# Exploring a minibinder interface on the molybdopterin synthase sulfur carrier subunit

The target was the bacterial molybdopterin synthase sulfur carrier subunit.

Target sequence: MRIEIKCFATLAHYAPAEGVLDVEEGTRVEEVIALLQIPADEVKIRFINGVHVQPEAVLSSGDRLGLFPAVGGG

Starting binder: SRRMKELRFINFRRSAKKKVDKDDEEFLDMVDFLIEAVKNDQAVEYFSNIVELLYENYGKDEKLKRIIEEMGKFVKEL

Predicted structure:
Amino acid sequence: MRIEIKCFATLAHYAPAEGVLDVEEGTRVEEVIALLQIPADEVKIRFINGVHVQPEAVLSSGDRLGLFPAVGGG
Amino acid sequence: SRRMKELRFINFRRSAKKKVDKDDEEFLDMVDFLIEAVKNDQAVEYFSNIVELLYENYGKDEKLKRIIEEMGKFVKEL
């Protein structure tokens, strides 16, 4: 199945150049993060189709995954 | 209302689009995620976090600074 992915701010350089990934059905968000070699503790917020999810969330074909890092503090 | 919040963020996007360079499309993409999150009635704390990221990455850009400030004020009213 194919998903869209965008990684923001300090995560931007991990994302695939075309903004898409082909993954197996049943793939979880945390598995995509690992596949892209993103340290799990660098990802603060995960959205699928505008809905916040936990790392264990299962992706579906055509999903739009957004990954956001922690803010740099105040 | 959710529709009013959506329209406000769409207007912020339109204003920013007039001012971003081609290399600043990430700004617009982050605002697009805000718009989608509003459509899905997500918690306001995620809007605040994304606006703070916009400040960190674009807060020194004088063209975008005011737009980011206006978004921050609007999010605080939510």

Every structure and binding outcome described here was computed, and none was measured in an experiment.

## 1. Q42E + L53M

Binder Gln42 lay against target Val51 and hydrogen-bonded to the His52 backbone, while binder Leu53 touched target Phe68, Pro69 and Val71. With both swapped, predicted affinity decreased, and the starting binder remained the best design so far. The variant could not be placed reliably. A charge beside the target backbone or a more flexible side chain on the hydrophobic patch could have been responsible.

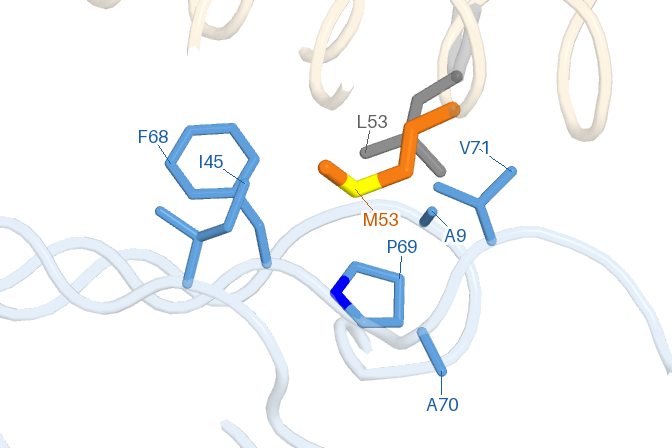
L53M near target Phe68, Pro69 and Val71, with the old side chain gray, the new one orange and target residues blue. These views use one predicted model apiece and draw its polar contacts as dashes; some don't hold up in repeat predictions, and the text doesn't count them.

## 2. E26F + Y46Q

Binder Glu26 met target Phe8 and hydrogen-bonded to the Ala9 backbone. Binder Tyr46 covered target Ile45, Phe47 and His52, hydrogen-bonding to the histidine. This design came out far behind in the prediction, with no dependable binding geometry. Phenylalanine cannot make the glutamate's hydrogen bond, and glutamine lacks tyrosine's broad ring, so either loss may have mattered.

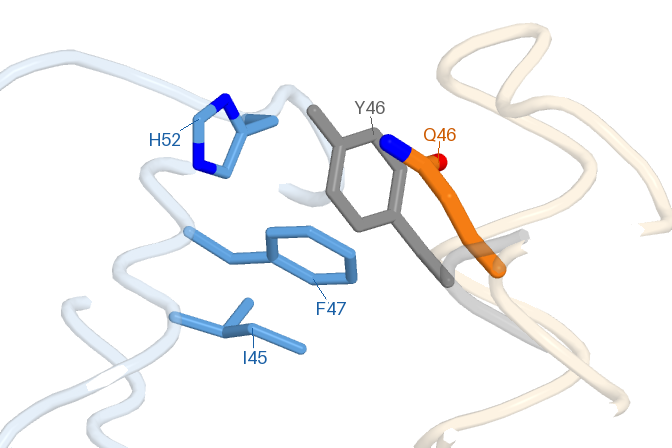
Y46Q overlaid on the earlier pose, beside target Ile45, Phe47 and His52.

## 3. E26V + E52Y

These swaps replaced binder Glu26, beside target Phe8 and Ala9, and binder Glu52, which rested on target Val71. Predicted affinity decreased sharply, and the binder's placement was uncertain. Valine is a poor helix former with no side-chain hydrogen bonding, although its effect could not be separated from the tyrosine's.

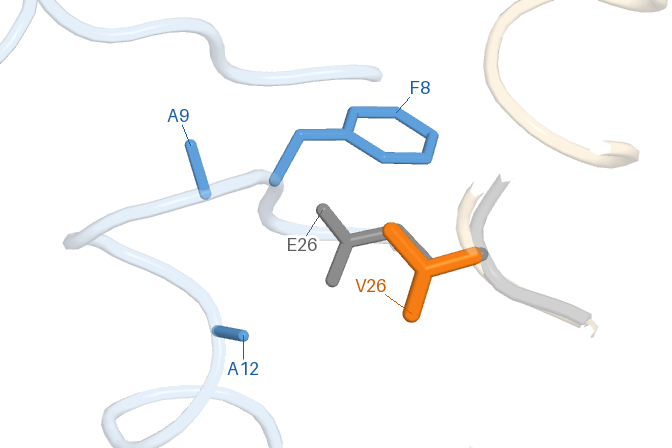
E26V superimposed on the earlier pose, with target Phe8, Ala9 and Ala12.

## 4. K22P + E56K

Binder Lys22 sat in a loop without persistent target contact, while binder Glu56 touched target Val71 and hydrogen-bonded to the target's Gly72 backbone. Predicted affinity was essentially unchanged, and neither swap was kept. Lys56 retained a bond to that backbone but lost the valine contact, suggesting that this position tolerated either charge.

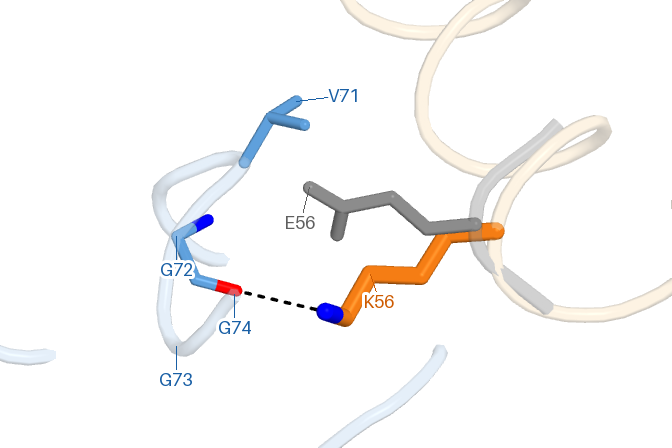
E56K beside target Val71, Gly72, Gly73 and Gly74.

## 5. M30Y + E36Y

Binder Met30 nestled against target Phe8 and Phe68, and binder Glu36 formed a salt bridge with target Arg64. The double tyrosine design was far inferior by the score. No trustworthy complex emerged, but a rigid ring may have fitted poorly where methionine could flex, and the charge pairing was no longer possible.

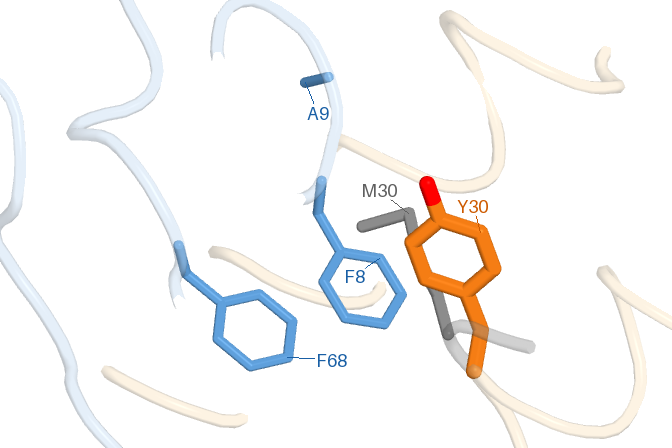
M30Y with target Phe8, Ala9 and Phe68.

## 6. E36G + L53A

Here the binder's Glu36, partner of target Arg64, and its Leu53, on target Phe68, Pro69 and Val71, were both cut back. The pair was expected to reduce affinity greatly, and the docking was unresolved. Glycine may have loosened the second helix, while alanine probably left the hydrophobic patch poorly covered.

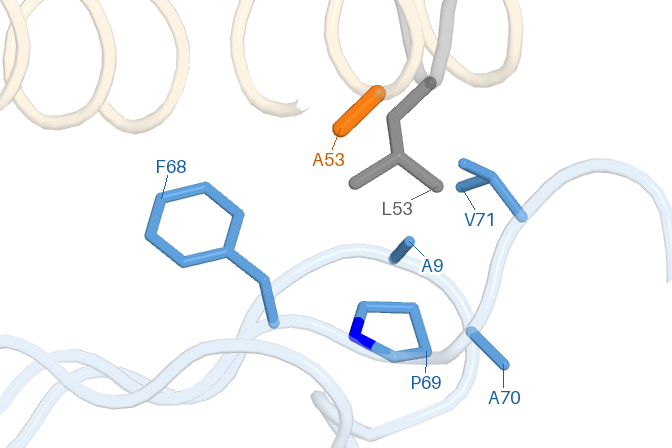
L53A facing target Phe68, Pro69 and Val71.

## 7. E36D + Q42L

Binder Glu36 reached target Arg64, and binder Gln42 contacted target Val51 and the His52 backbone. Swapping them put the design far behind in the prediction, without a credible pose. Aspartate keeps the charge with less reach, and leucine keeps roughly the bulk without the hydrogen-bonding amide. Either difference might have contributed.

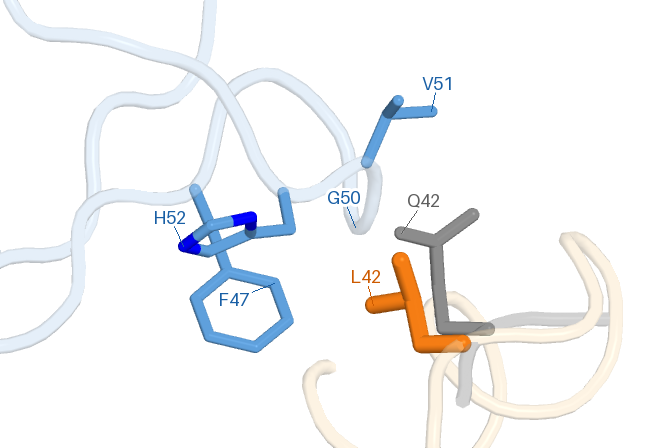
Q42L near target Gly50, Val51 and His52.

## 8. E26L + E36A

Nonpolar residues replaced binder Glu26, which bonded to the target's Ala9 backbone, and binder Glu36, which paired with target Arg64. A large decrease in predicted affinity followed, and the binding mode was unclear. Removing polar contacts toward both ends of the second helix may have left it poorly positioned.

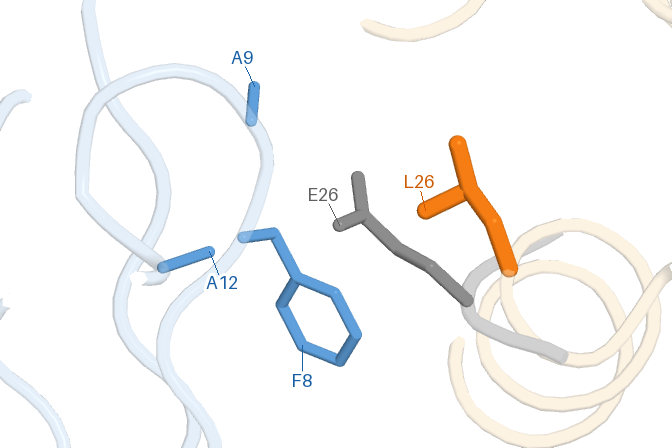
E26L laid over the earlier pose, with target Phe8, Ala9 and Ala12.

## 9. E36I + L53V

This design exchanged binder Glu36, opposite target Arg64, and binder Leu53, over target Phe68, Pro69 and Val71. By the score it was greatly inferior, and no reliable arrangement was found. Both replacements branch close to the backbone, which could have strained the helices as well as removing the original contacts.

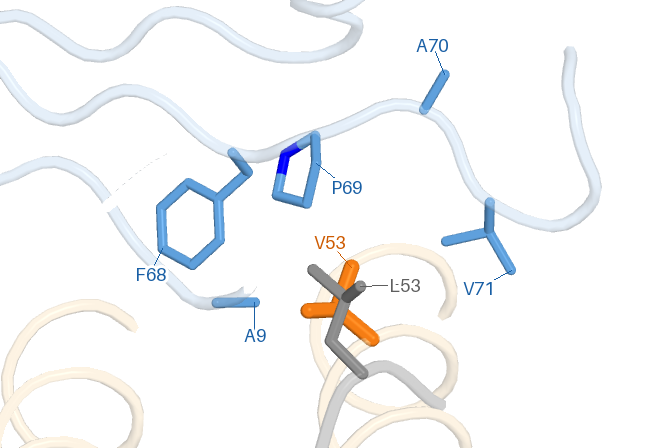
L53V alongside target Phe68, Pro69 and Val71.

## 10. A37N + E52W

Binder Ala37 sat against target Phe47, and binder Glu52 against target Val71. Enlarging both was expected to reduce affinity substantially. The complex was too uncertain to interpret, though a polar asparagine plausibly suited the aromatic surface less well than alanine's methyl group. The tryptophan may also have interfered.

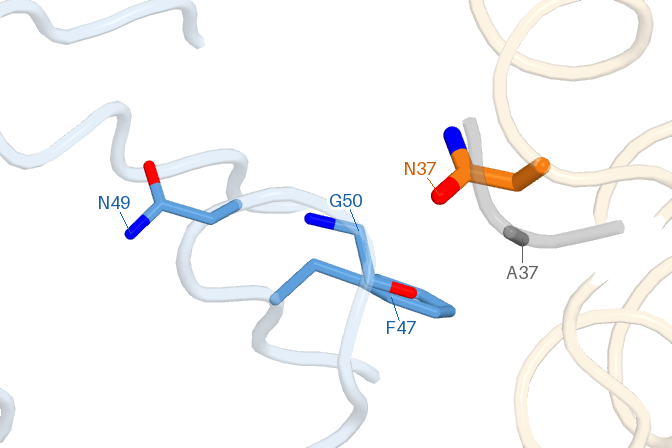
A37N near target Phe47, Asn49 and Gly50.

## 11. F33Y + A37Y

Binder Phe33 lay across the target's sheet, touching Lys6, Phe8, Phe47, Gly66 and Phe68, with binder Ala37 next to it on target Phe47. Predicted affinity decreased steeply, so the starting sequence was still the best design so far. The variant had no convincing placement. A buried hydroxyl at position 33 or crowding at 37 could explain this.

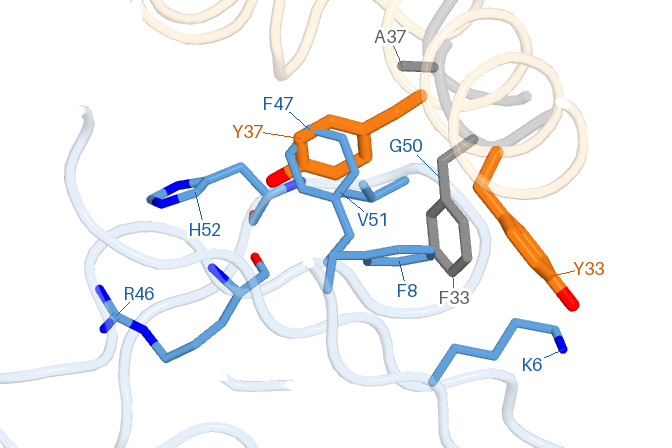
F33Y + A37Y overlaid on the earlier pose, with target residues including Lys6, Phe8, Phe47 and Val51.

## 12. F33W + F47Y

Binder Phe33 occupied the patch around target Gly66, flanked by target Phe8, Phe47 and Phe68. The binder's own Phe47 made no lasting target contact. This design came out far ahead in the prediction and became the best design so far, carrying both swaps forward.

Trp33 kept those neighbors, gave up target Lys6 and reached target Arg64 and Leu65. Binder Met30 lost target Phe68, and binder Asn40 lost its bond to the target's Asn49 backbone. Because glycine has no side chain, target Gly66 probably left a hollow that the larger indole filled more completely. Binder Tyr47 still had no steady contact, but it may have helped through the fold, and neither swap was tested alone.

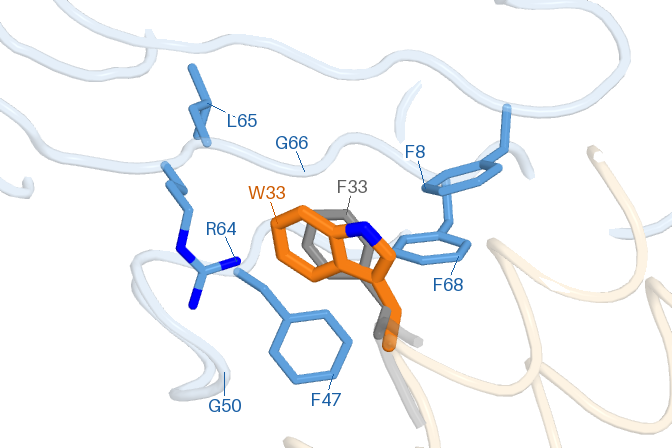
F33W among target Phe8, Phe47, Arg64, Leu65, Gly66 and Phe68.

## 13. Q42A + I50W

In the new background, binder Gln42 contacted target Val51 and the His52 backbone, and binder Ile50 touched target Phe68. The swaps decreased predicted affinity greatly and were discarded. Trp50 spread across target Ile45, Phe47 and Phe68, while Ala42 disengaged. Binder Tyr46 lost target Phe47, and binder Asn40 traded packing against target Gly50 for a backbone hydrogen bond. The indole may have displaced Tyr46, compounding the loss of the glutamine's contacts.

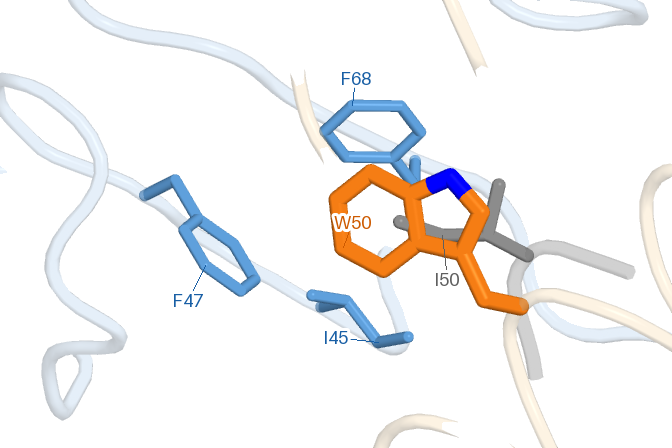
I50W with target Ile45, Phe47 and Phe68.

## 14. D21N + G72M

Neither the binder's loop residue Asp21 nor its Gly72, in the fourth helix, consistently touched the target. Together the swaps were expected to enhance affinity, and both were carried into the new best design so far. The replacements made no steady contact either, although binder Ile50 now also reached target Phe47. The contacts explained little. Replacing a helical glycine may have steadied the fold, but that swap was not isolated.

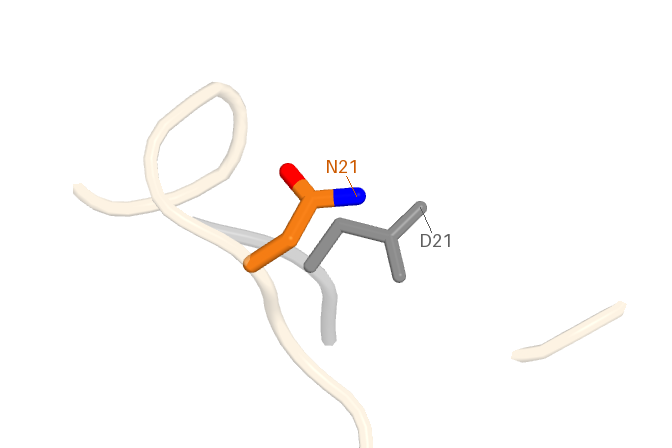
D21N, with no target residue near enough to be drawn.

## 15. E45Y + E69K

Binder Glu45 and Glu69, in the third and fourth helices, had no regular target partners. The design finished about level in the prediction and was not adopted. Tyr45 grazed target Lys44, and Lys69 remained uninvolved. Binder Glu36 lost its contacts with target Asn49 and Gly50 and its salt bridge to Arg64, suggesting that the bridge was dispensable here or that its loss was offset.

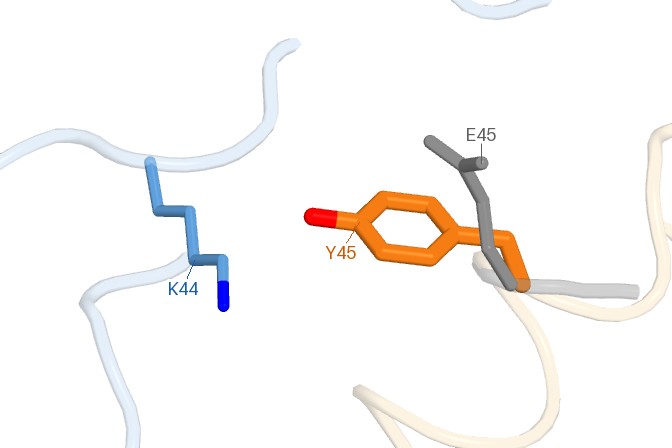
E45Y beside target Lys44.

## 16. E45Y + E77S

The same tyrosine swap was paired with one at binder Glu77, which, like Glu45, lacked a stable target contact. This combination was far inferior by the score. Tyr45 hydrogen-bonded to target Lys44, and Ser77 found no partner, so the contacts did not explain the drop. Serine may have weakened the fourth helix, or Lys69 may have masked a cost of the tyrosine in the previous design.

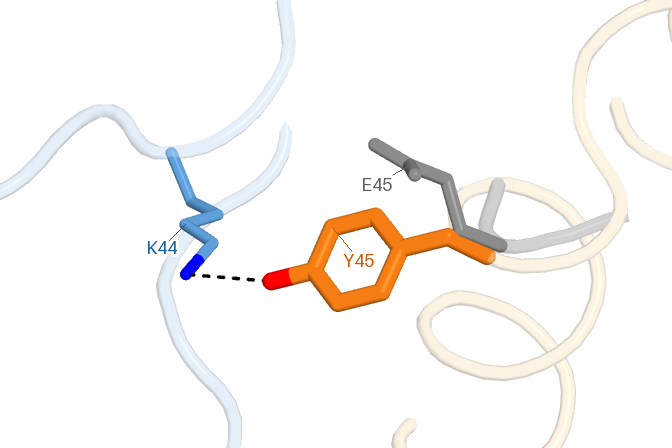
E45Y and the target's Lys44.

## 17. E52K + F74L

Binder Glu52 leaned on target Val71, whereas binder Phe74 had no sustained contact. Predicted affinity decreased. Lys52 still met the valine, Leu74 stayed out of the interface, and binder Asn49 gained a bond to the target's Pro69 backbone. However, binder Glu26 slipped off target Phe8, and binder Tyr46 lost target Phe47 and its hydrogen bond to His52. The charge reversal or altered internal packing may have shifted the helices.

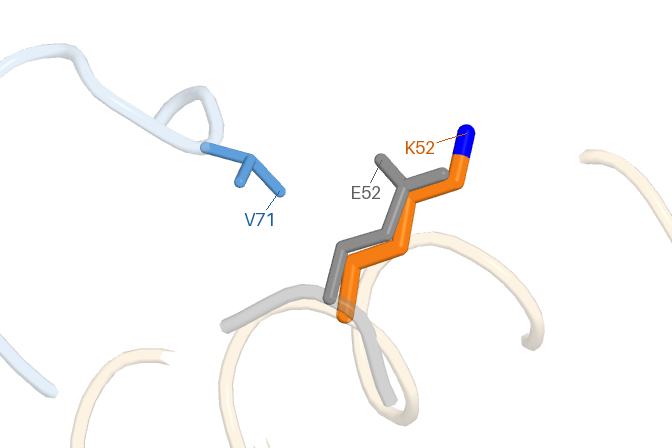
E52K next to target Val71.

## 18. E36S + L53N

Binder Glu36 touched target Asn49 and Gly50 and paired with Arg64, while binder Leu53 covered target Phe68, Pro69 and Val71. The design fell far behind in the prediction and was set aside. Ser36 only brushed target Asn49 and Gly50. Asn53 touched target Pro69 and bonded to its backbone but lost the other hydrophobic contacts. Hydrogen bonds from binder Tyr46 and Glu56 also disappeared. The new bond probably could not repay these combined losses.

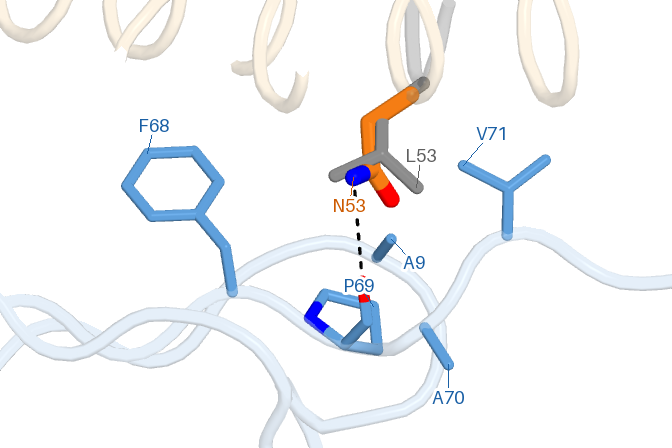
L53N near target Phe68, Pro69 and Val71.

## What the target wants from a binder

Design 14 was the best overall, carrying D21N + F33W + F47Y + G72M. It was far superior to the start by the score, and its interface was predicted with confidence.

Final binder: SRRMKELRFINFRRSAKKKVNKDDEEFLDMVDWLIEAVKNDQAVEYYSNIVELLYENYGKDEKLKRIIEEMMKFVKEL

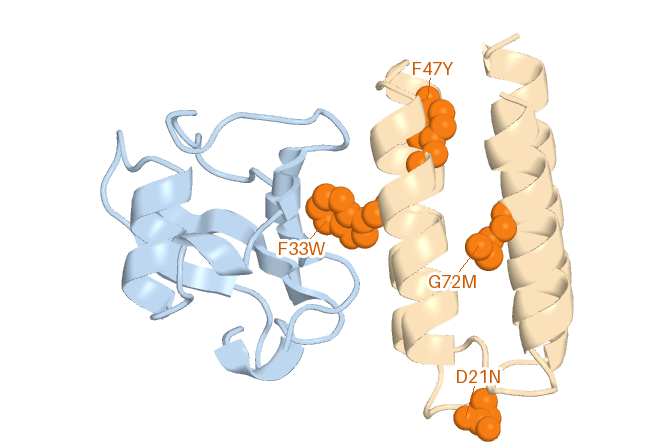
The final complex, with the target pale blue, the binder pale orange and side chains that differ from the start as orange spheres.

The predictions favored hydrophobic coverage of the target's Phe8, Phe47 and Phe68. At the center was a large aromatic, binder Trp33, over target Gly66, supported by the binder's flexible Met30 and small Ala37. From the third helix, aromatic Tyr46 and aliphatic Ile50 and Leu53 extended that coverage to target Ile45, Pro69 and Val71.

Around the rim, the favored design kept polar side chains with long reach. Binder Glu26, Gln42 and Glu56 bonded to the target backbone, and position 56 also accepted lysine. Acidic binder Asp29 and Glu36 paired with target Lys6 and Arg64. Changes away from the interface mattered too, possibly through the fold.

The predictions disfavored designs that enlarged binder Ala37 or Ile50, or replaced its Glu26, Met30, Glu36, Gln42, Tyr46, Glu52 or Leu53, even when new contacts appeared. Since all swaps came in pairs, those cautions apply most firmly to the combinations tried.